The binder, an antibody Fv, covered a patch of strands and neighbouring loops on T cell receptor alpha variable 9-1, a surface rich in threonine and bearing two glutamates and a lysine. All structures and binding effects described here were computed, not measured.

Target sequence: MNSSPGPAIALFLMFGGINGDSVVQTEGQVLPSEGDSLIVNCSYETTQYPSLFWYVQYPGEGPQLHLKAMKANDKGRNKGFEAMYRKETTSFHLEKDSVQESDSAVYFCALS

Starting design: VH: QITLKESGPTLVKPTQTLTLTCTFSGFSLTTSGVRVSWIRQPPGKALEWLASIGWLGLKVYNPSLKSRLTVTKDTSKNQVVLTMTNMDPVDTATYYCARARGTYLDYWGQGTLVTVSS VL: DIQMTQSPSSLSTSVGDRVTITCRASQDVDDDLAWYQQKPGKAPKLLIYDATSLQSGVASRFSGSGSGTDFTFTISSLQPEDVATYFCQQYRYYPFTFGQGTKLEIK

Here is the predicted structure of the unmutated complex.
Amino acid sequence: MNSSPGPAIALFLMFGGINGDSVVQTEGQVLPSEGDSLIVNCSYETTQYPSLFWYVQYPGEGPQLHLKAMKANDKGRNKGFEAMYRKETTSFHLEKDSVQESDSAVYFCALS
Amino acid sequence: QITLKESGPTLVKPTQTLTLTCTFSGFSLTTSGVRVSWIRQPPGKALEWLASIGWLGLKVYNPSLKSRLTVTKDTSKNQVVLTMTNMDPVDTATYYCARARGTYLDYWGQGTLVTVSS
Amino acid sequence: DIQMTQSPSSLSTSVGDRVTITCRASQDVDDDLAWYQQKPGKAPKLLIYDATSLQSGVASRFSGSGSGTDFTFTISSLQPEDVATYFCQQYRYYPFTFGQGTKLEIK
Repeated sequence: MNSSPGPAIALFLMFGGINGDSVVQTEGQVLPSEGDSLIVNCSYETTQYPSLFWYVQYPGEGPQLHLKAMKANDKGRNKGFEAMYRKETTSFHLEKDSVQESDSAVYFCALS
Repeated sequence: QITLKESGPTLVKPTQTLTLTCTFSGFSLTTSGVRVSWIRQPPGKALEWLASIGWLGLKVYNPSLKSRLTVTKDTSKNQVVLTMTNMDPVDTATYYCARARGTYLDYWGQGTLVTVSS
Repeated sequence: DIQMTQSPSSLSTSVGDRVTITCRASQDVDDDLAWYQQKPGKAPKLLIYDATSLQSGVASRFSGSGSGTDFTFTISSLQPEDVATYFCQQYRYYPFTFGQGTKLEIK
């Protein structure tokens, strides 16, 4: 049962590729108040040169592309969210300065 | 202060298996993006990258040697272990372990010379 | 595998001279290239990463330039302590590969 205005939900996803790629993100729920900042962790390890993606799934809908970065140091942006492709820390954290109630959804990180 | 040190036998006979341990301090293999790599340098020759193991446990091997190499880690002991089977005199080299941040090697151990003699 | 070809293979020059070493990759590695210094009997030391970035604690006389397939390492004014072998390394594509090295001597 959800109770707070402006929740955003983060899911932990294990994502395996043909070459044994790994993706780790924060598992569980994140319930920020409207106006709060948000960070959802995505960390990865890979033997390939990946592109990085965040997907979003709103209640009652299928997953859709939220944002992407095609190479290191690229930044993806959408709806006030940002994520930076960081090769030294192997991370693609999803951030937003001020969440809105309409941001409530399942977010998951992927690589190709 | 980041340090790495290689340990293991310095003399190995042909066909034997080499096991080297890298013991490190000043960093952890639980830190995002960190890897430990093994590199060798035959006397007077170029460096050759052998294998890496990273903070999520992904193992990467040089394809030319992959059937002979195994890399493992013990994060609680700050150790990485390399095993290389079927040693041959051409494998005589100084073996290094090094920390990778992402992919480049920013701290190296002093190296250990391994001689394979018939 | 990506071949890394260094030029020259050896170099003898005087203290104070400008030193230039080149490295060519057999295919495009963007800026995923490092330069290392290896003094006799010692382990390599990282000098330059991402083609142009100076590692912390490394003297400013060392620099790197280039991208793609052609890279240059420069010592602006050679010092006696710079006697070493210098290597490039690409780390864009598996397996990661090193150049054969350039041996630098003082005349």

Residues were numbered sequentially along each chain, not by an antibody scheme. In the starting model, CDR-H2 lay against the target strand carrying Glu45, while CDR-H1, CDR-H3 and two light-chain aspartates met the target loop from Lys87 to Thr90. Each variant was built from and compared with the reference, the best design so far, which at first was the starting design.

## Variant 1

Heavy p.Gly33Val was combined with light p.Arg92His. The glycine backbone had hydrogen-bonded to target Thr90, and the arginine had grazed target Tyr49. The modelled interaction became much weaker. No reliable pose emerged, and the two effects could not be separated.

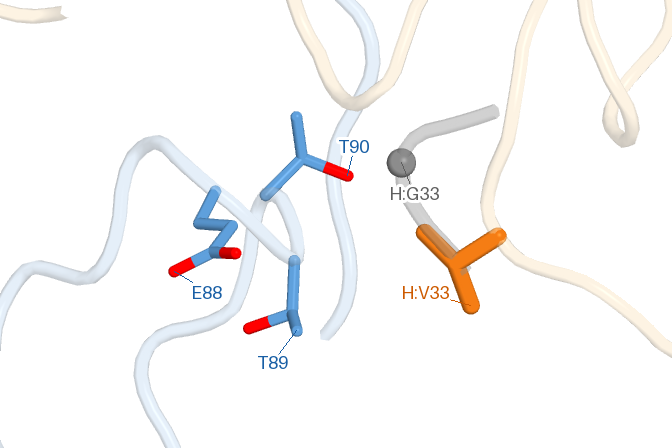
Heavy p.Gly33Val is shown with the old residue in gray, the new one in orange, and target Glu88, Thr89 and Thr90 in blue. These views use one predicted model apiece and draw its polar contacts as dashes; only those that persist from model to model count as bonds in the text.

## Variant 2

Heavy p.Leu56Asp replaced a leucine resting on target Val24, Tyr44 and Glu45, and heavy p.Tyr104Glu replaced a hydrogen-bond partner of target Glu88. A large predicted loss followed. The pose was uncertain, but each new carboxylate might have been repelled by a target glutamate.

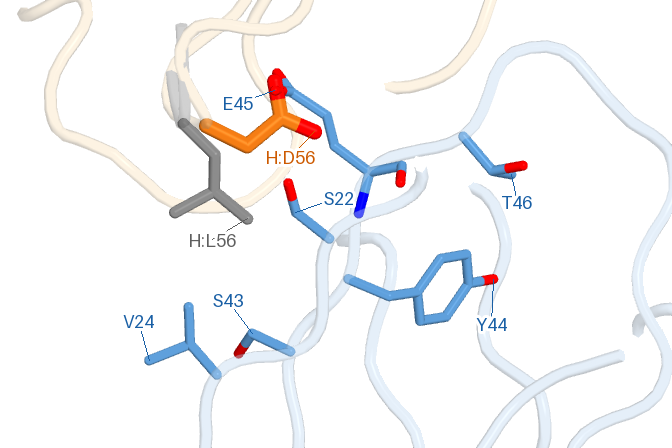
Heavy p.Leu56Asp is overlaid on the reference pose near target Val24, Tyr44 and Glu45.

## Variant 3

Heavy p.Leu58Ser changed a leucine that lay against target Gly20, Glu45 and Thr46 and bonded to Glu45 through its backbone. It was predicted to weaken binding. The model gave no dependable contacts, though serine probably offered too little nonpolar surface.

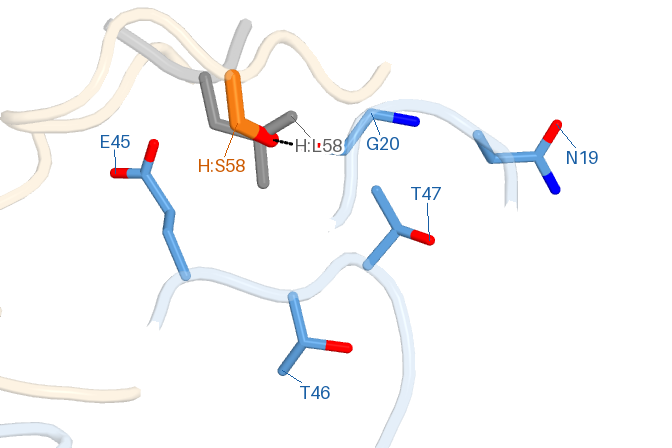
Heavy p.Leu58Ser is shown with target Gly20, Glu45 and Thr46.

## Variant 4

Heavy p.Gly54Ser accompanied the framework substitution light p.Tyr49Thr. The old residues had only brushed target Glu45 and Glu88, respectively. The pair was predicted to be strongly deleterious and could not be placed reliably. Such marginal contacts did not explain the loss.

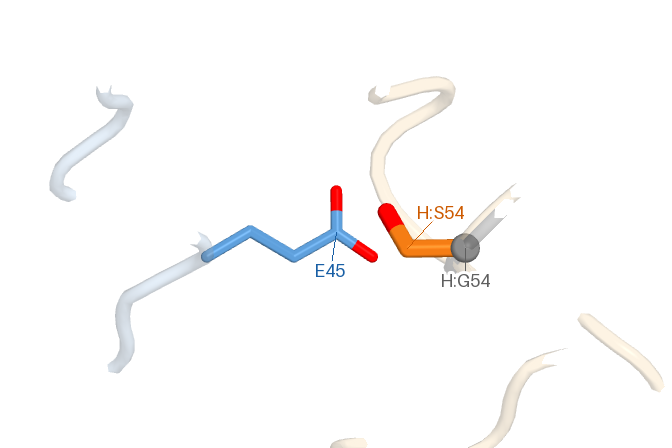
Heavy p.Gly54Ser is overlaid on the reference pose beside target Glu45.

## Variant 5

Heavy p.Gly33Arg altered the glycine bonded to target Thr90, while light p.Tyr49Gly removed a ring just within reach of target Glu88. Predicted binding fell sharply, and the pose was unresolved. Crowding by the arginine, loss of the ring, or both might have been responsible.

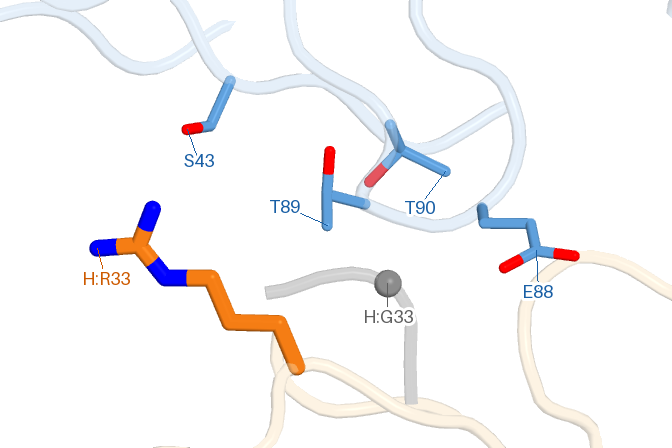
Heavy p.Gly33Arg is overlaid on the reference pose near target Glu88, Thr89 and Thr90.

## Variant 6

Heavy p.Gly33Glu changed the same glycine beside target Thr90, this time alone. The result was a large predicted loss. No trustworthy pose was obtained, but together with the valine and arginine variants, this suggested a lack of room for a side chain, whatever its charge.

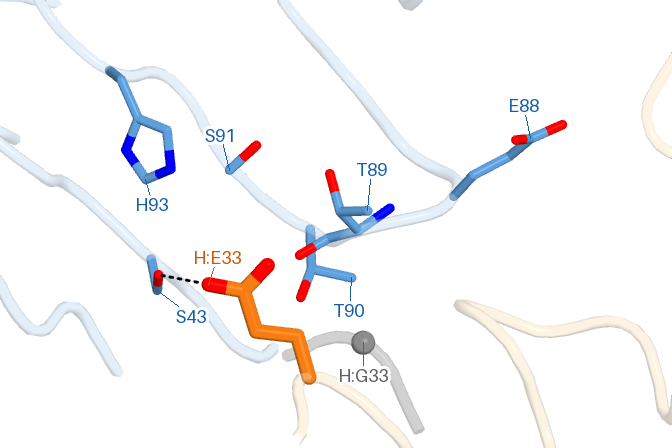
Heavy p.Gly33Glu is shown with target Ser43, Glu88, Thr89 and Thr90.

## Variant 7

Heavy p.Leu56Val shortened the side chain lying on target Val24, Tyr44 and Glu45, and light p.Tyr94Lys replaced a tyrosine that skimmed target Thr47. Together they were predicted to weaken binding greatly. The geometry was uncertain; valine might have packed less well, but the lysine could also have contributed.

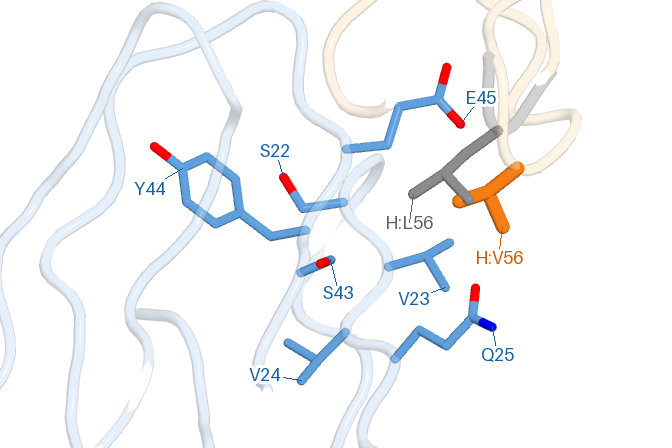
Heavy p.Leu56Val is shown with target Val24, Tyr44 and Glu45.

## Variant 8

Heavy p.Leu58Gln put an amide where leucine had met target Gly20, Glu45 and Thr46. The modelled interaction became far weaker, with no settled pose. Since both a small and a larger polar residue had lost ground, hydrophobic character seemed to matter here as well as size.

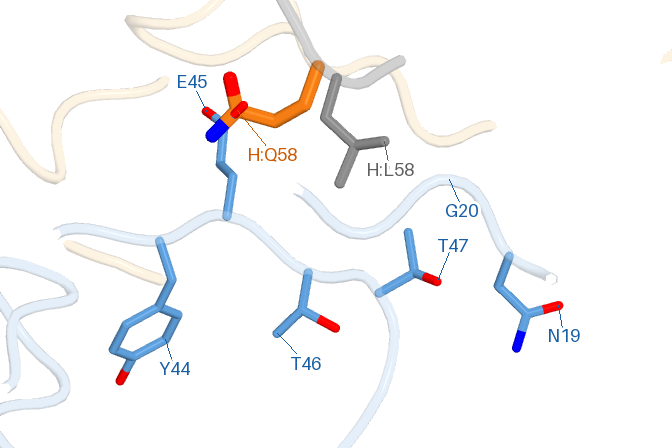
Heavy p.Leu58Gln is overlaid on the reference pose near target Gly20, Glu45 and Thr46.

## Variant 9

Heavy p.Tyr104Lys was paired with light p.Tyr94His. The first tyrosine had hydrogen-bonded to target Glu88, and the second had grazed target Thr47. A large predicted gain made this variant the reference.

Heavy Lys104 formed a salt bridge with target Glu88, and light His94 settled against target Thr47 and hydrogen-bonded to its backbone. Heavy Gly33 also gained a backbone-to-backbone hydrogen bond with target Thr89. Charge pairing and the fit of a smaller polar ring were both plausible causes, but neither was tested alone.

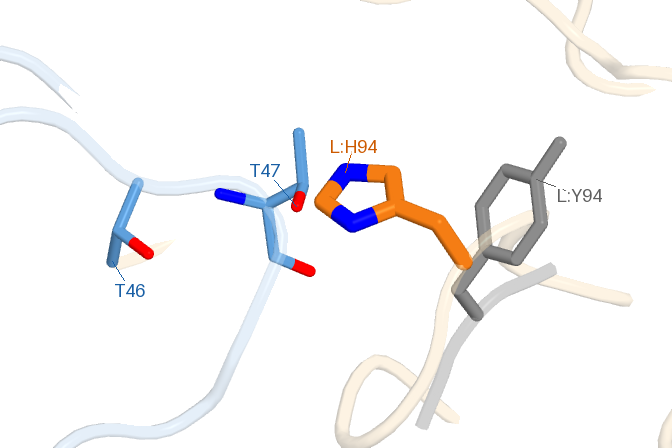
Light p.Tyr94His is shown with target Thr46 and Thr47.

## Variant 10

Heavy p.Gly33Leu was combined with heavy p.Leu58Ser. In the new reference, the glycine bonded to the backbone of target Thr89, and the leucine contacted target Asp21, Val23, Glu45 and Thr46. The combination was predicted to be highly deleterious. No firm pose was found, and both positions had already appeared sensitive.

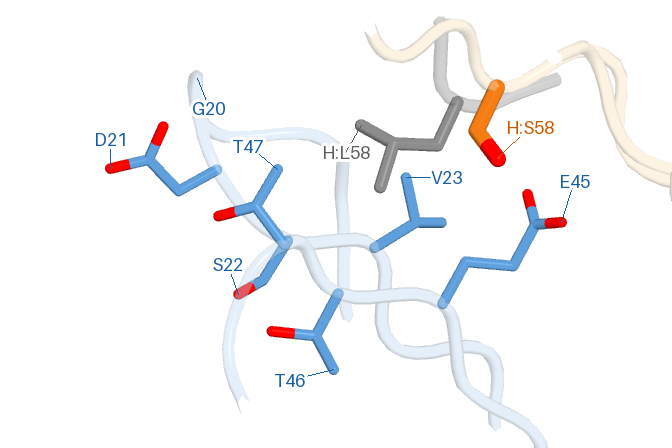
Heavy p.Leu58Ser is overlaid on the reference pose near target Asp21, Val23, Glu45 and Thr46.

## Variant 11

Heavy p.Gly33Asn added a small polar side chain at the backbone contact with target Thr89. Predicted binding weakened greatly. The asparagine touched target Thr89 and bonded to the backbone of Glu88, but heavy Ser32 lost its hydrogen bond and packing with target Thr89, and heavy Trp55 lost its bond to target Thr90. Accommodating the side chain apparently cost its neighbours more than it contributed.

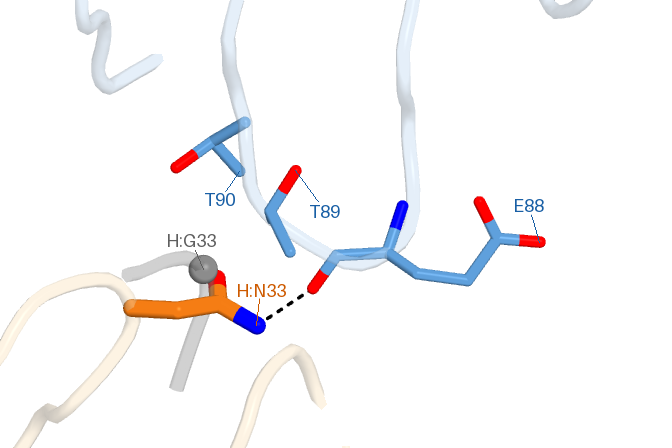
Heavy p.Gly33Asn is shown with target Glu88, Thr89 and Thr90.

## Variant 12

Heavy p.Val60Gln replaced a valine that leaned on target Thr47. The outcome was a predicted loss, even though glutamine kept that contact and added a hydrogen bond to the backbone of target Thr46. The bond perhaps failed to repay the cost of desolvating and ordering a flexible amide.

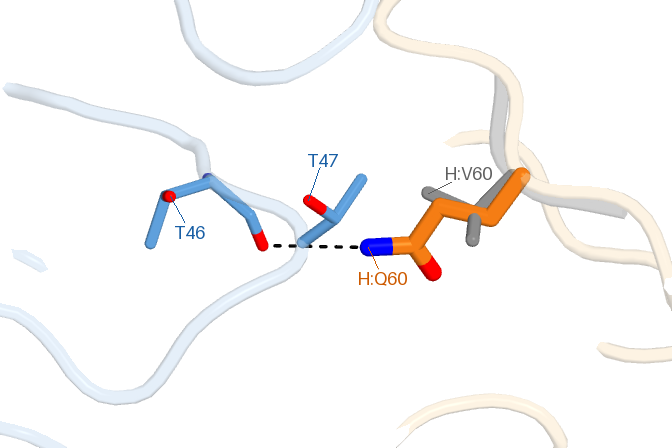
Heavy p.Val60Gln is shown with target Thr46 and Thr47.

## Variant 13

Heavy p.Gly54His introduced a ring where glycine had scarcely reached target Glu45. It was predicted to weaken binding severely, and no reliable pose remained. In keeping with the earlier serine variant, CDR-H2 might have needed glycine's small size or backbone freedom.

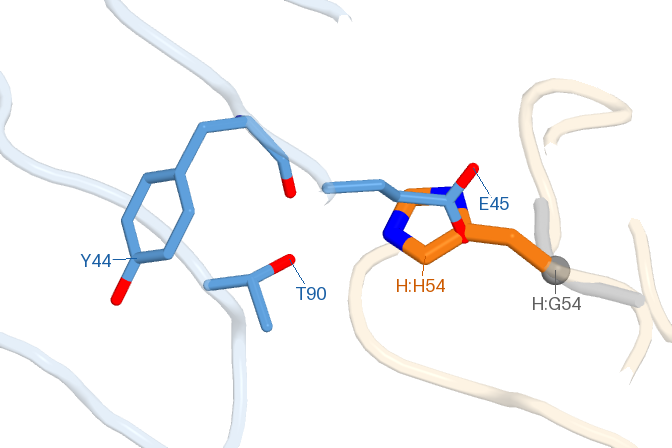
Heavy p.Gly54His is overlaid on the reference pose near target Tyr44, Glu45 and Thr90.

## Variant 14

Heavy p.Ser32Leu removed a hydroxyl bonded to the backbone of target Thr89, and heavy p.Leu56Phe enlarged a residue nestled among target Val23, Gln25, Ser43, Tyr44 and Glu45. The modelled interaction became much weaker. With the pose undetermined, a lost hydrogen bond and crowding by the ring were both possible explanations.

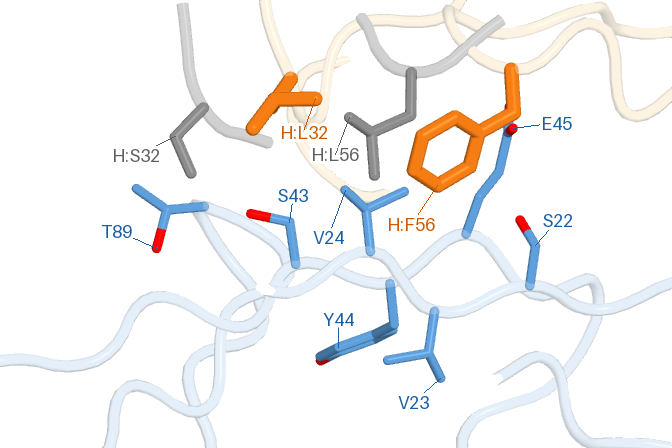
Heavy p.Leu56Phe and p.Ser32Leu are shown with target Val23, Ser43, Tyr44, Glu45 and Thr89.

## Variant 15

Heavy p.Gly33Leu was tested alone at the contact with target Thr89. It brought a large predicted loss and an uncertain pose. A nonpolar side chain thus fared no better than polar ones, probably because the two backbones needed to approach closely.

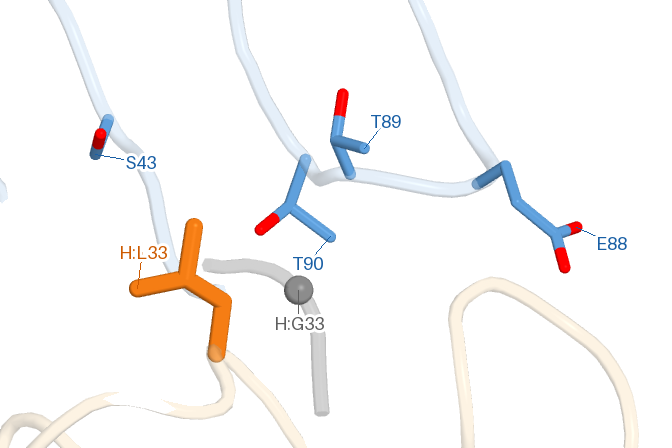
Heavy p.Gly33Leu is shown with target Ser43, Glu88, Thr89 and Thr90.

## Variant 16

Heavy p.Ser32Leu was paired with light p.Arg92Leu. The serine had bonded to target Thr89, and the arginine had rested on target Tyr49. This pair was predicted to be strongly deleterious and gave no dependable structure. Two losses sharing heavy Leu32 cast suspicion on it without isolating its effect.

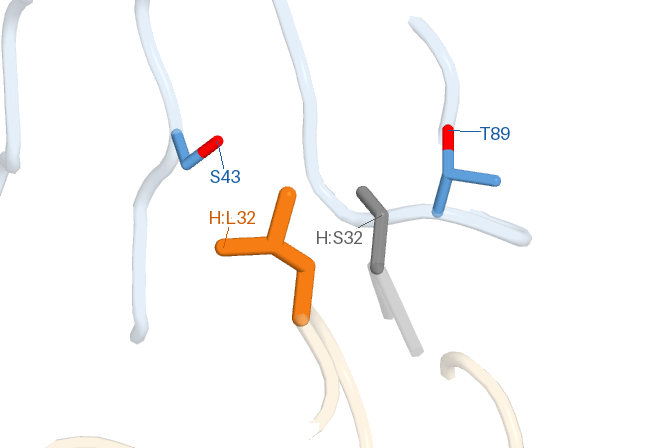
Heavy p.Ser32Leu is shown with target Ser43 and Thr89.

## Variant 17

Heavy p.Trp55Phe reduced an aromatic side chain that covered target Ser43 and Glu45 and hydrogen-bonded to Thr90. The substitution was predicted to strengthen binding and was carried into the reference.

Phenylalanine kept the packing and the backbone bond to target Glu45 but gave up the bond to Thr90. Elsewhere, heavy Arg101 gained packing and a salt bridge with target Glu88. The smaller ring possibly let the Fv settle more favorably against that loop.

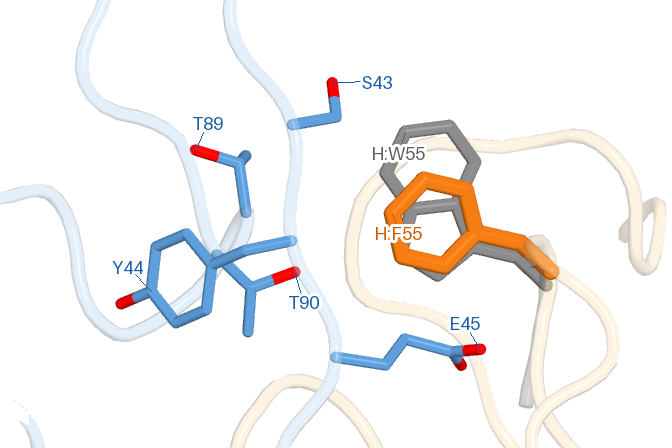
Heavy p.Trp55Phe is shown with target Ser43, Glu45 and Thr90.

## Variant 18

Heavy p.Val34Met accompanied heavy p.Leu105Ile. The valine had only brushed target Glu45, and the leucine had made no consistent target contact. The pair was predicted to be beneficial, and the variant became the reference.

Neither new residue engaged the target more closely, so direct contacts did not explain the gain. The salt bridge from heavy Lys104 to target Glu88, which had lapsed in the preceding reference, reappeared, perhaps through an indirect effect on loop position.

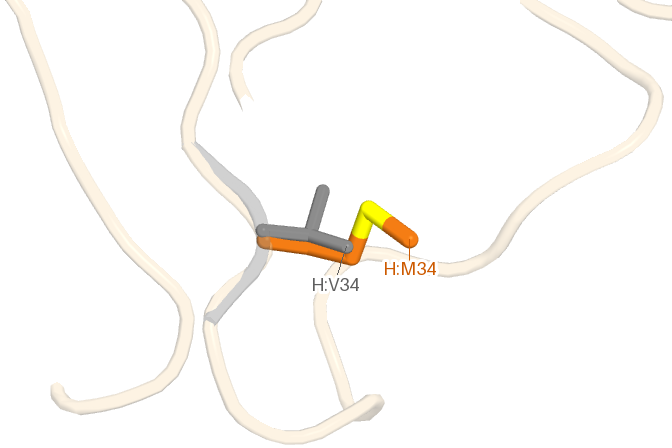
Heavy p.Val34Met is shown with no target residue near enough to be drawn.

## The resulting design

Variant 18 was the best overall, with a large predicted gain over the start. It carried heavy p.Val34Met, p.Trp55Phe, p.Tyr104Lys and p.Leu105Ile, together with light p.Tyr94His, and its interface was modelled with confidence.

Final design: VH: QITLKESGPTLVKPTQTLTLTCTFSGFSLTTSGMRVSWIRQPPGKALEWLASIGFLGLKVYNPSLKSRLTVTKDTSKNQVVLTMTNMDPVDTATYYCARARGTKIDYWGQGTLVTVSS VL: DIQMTQSPSSLSTSVGDRVTITCRASQDVDDDLAWYQQKPGKAPKLLIYDATSLQSGVASRFSGSGSGTDFTFTISSLQPEDVATYFCQQYRYHPFTFGQGTKLEIK

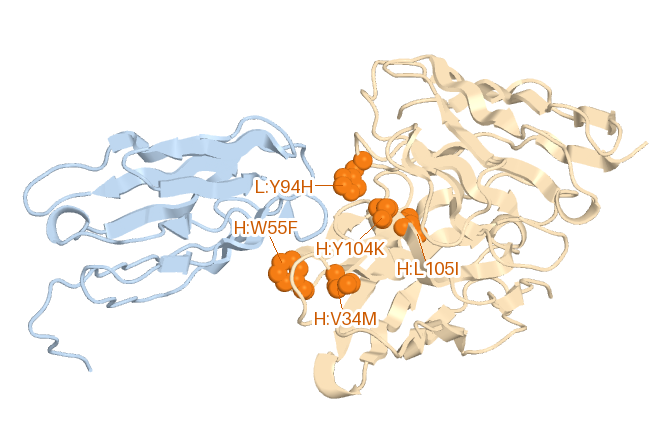
The whole final complex is shown with the target in pale blue, the binder in pale orange, and side chains that differ from the start as orange spheres.

## What the predictions favored

Along the target strands, the predictions favored holding Glu45 with backbone hydrogen bonds from heavy residues 55 to 58 and a salt bridge from heavy Arg35. Nonpolar side chains completed this patch: phenylalanine in preference to tryptophan at heavy 55, leucines at heavy 56 and 58, and valine at heavy 60. The evidence for heavy Leu56 came only from paired substitutions.

At the target loops, the favored design matched charges, with heavy Arg101 and Lys104 facing target Glu88, and light Asp32 and Asp50 facing target Lys87. Heavy Ser32 and light His94 offered compact polar groups to the backbones of target Thr89 and Thr47, respectively, while light Arg92 lay against target Tyr49.

The predictions argued most clearly against replacing the glycines at heavy 33 and 54, and against polar residues at heavy 58 or glutamine at heavy 60. Less directly, they also disfavored leucine at heavy 32 and new acidic side chains beside the target's glutamates.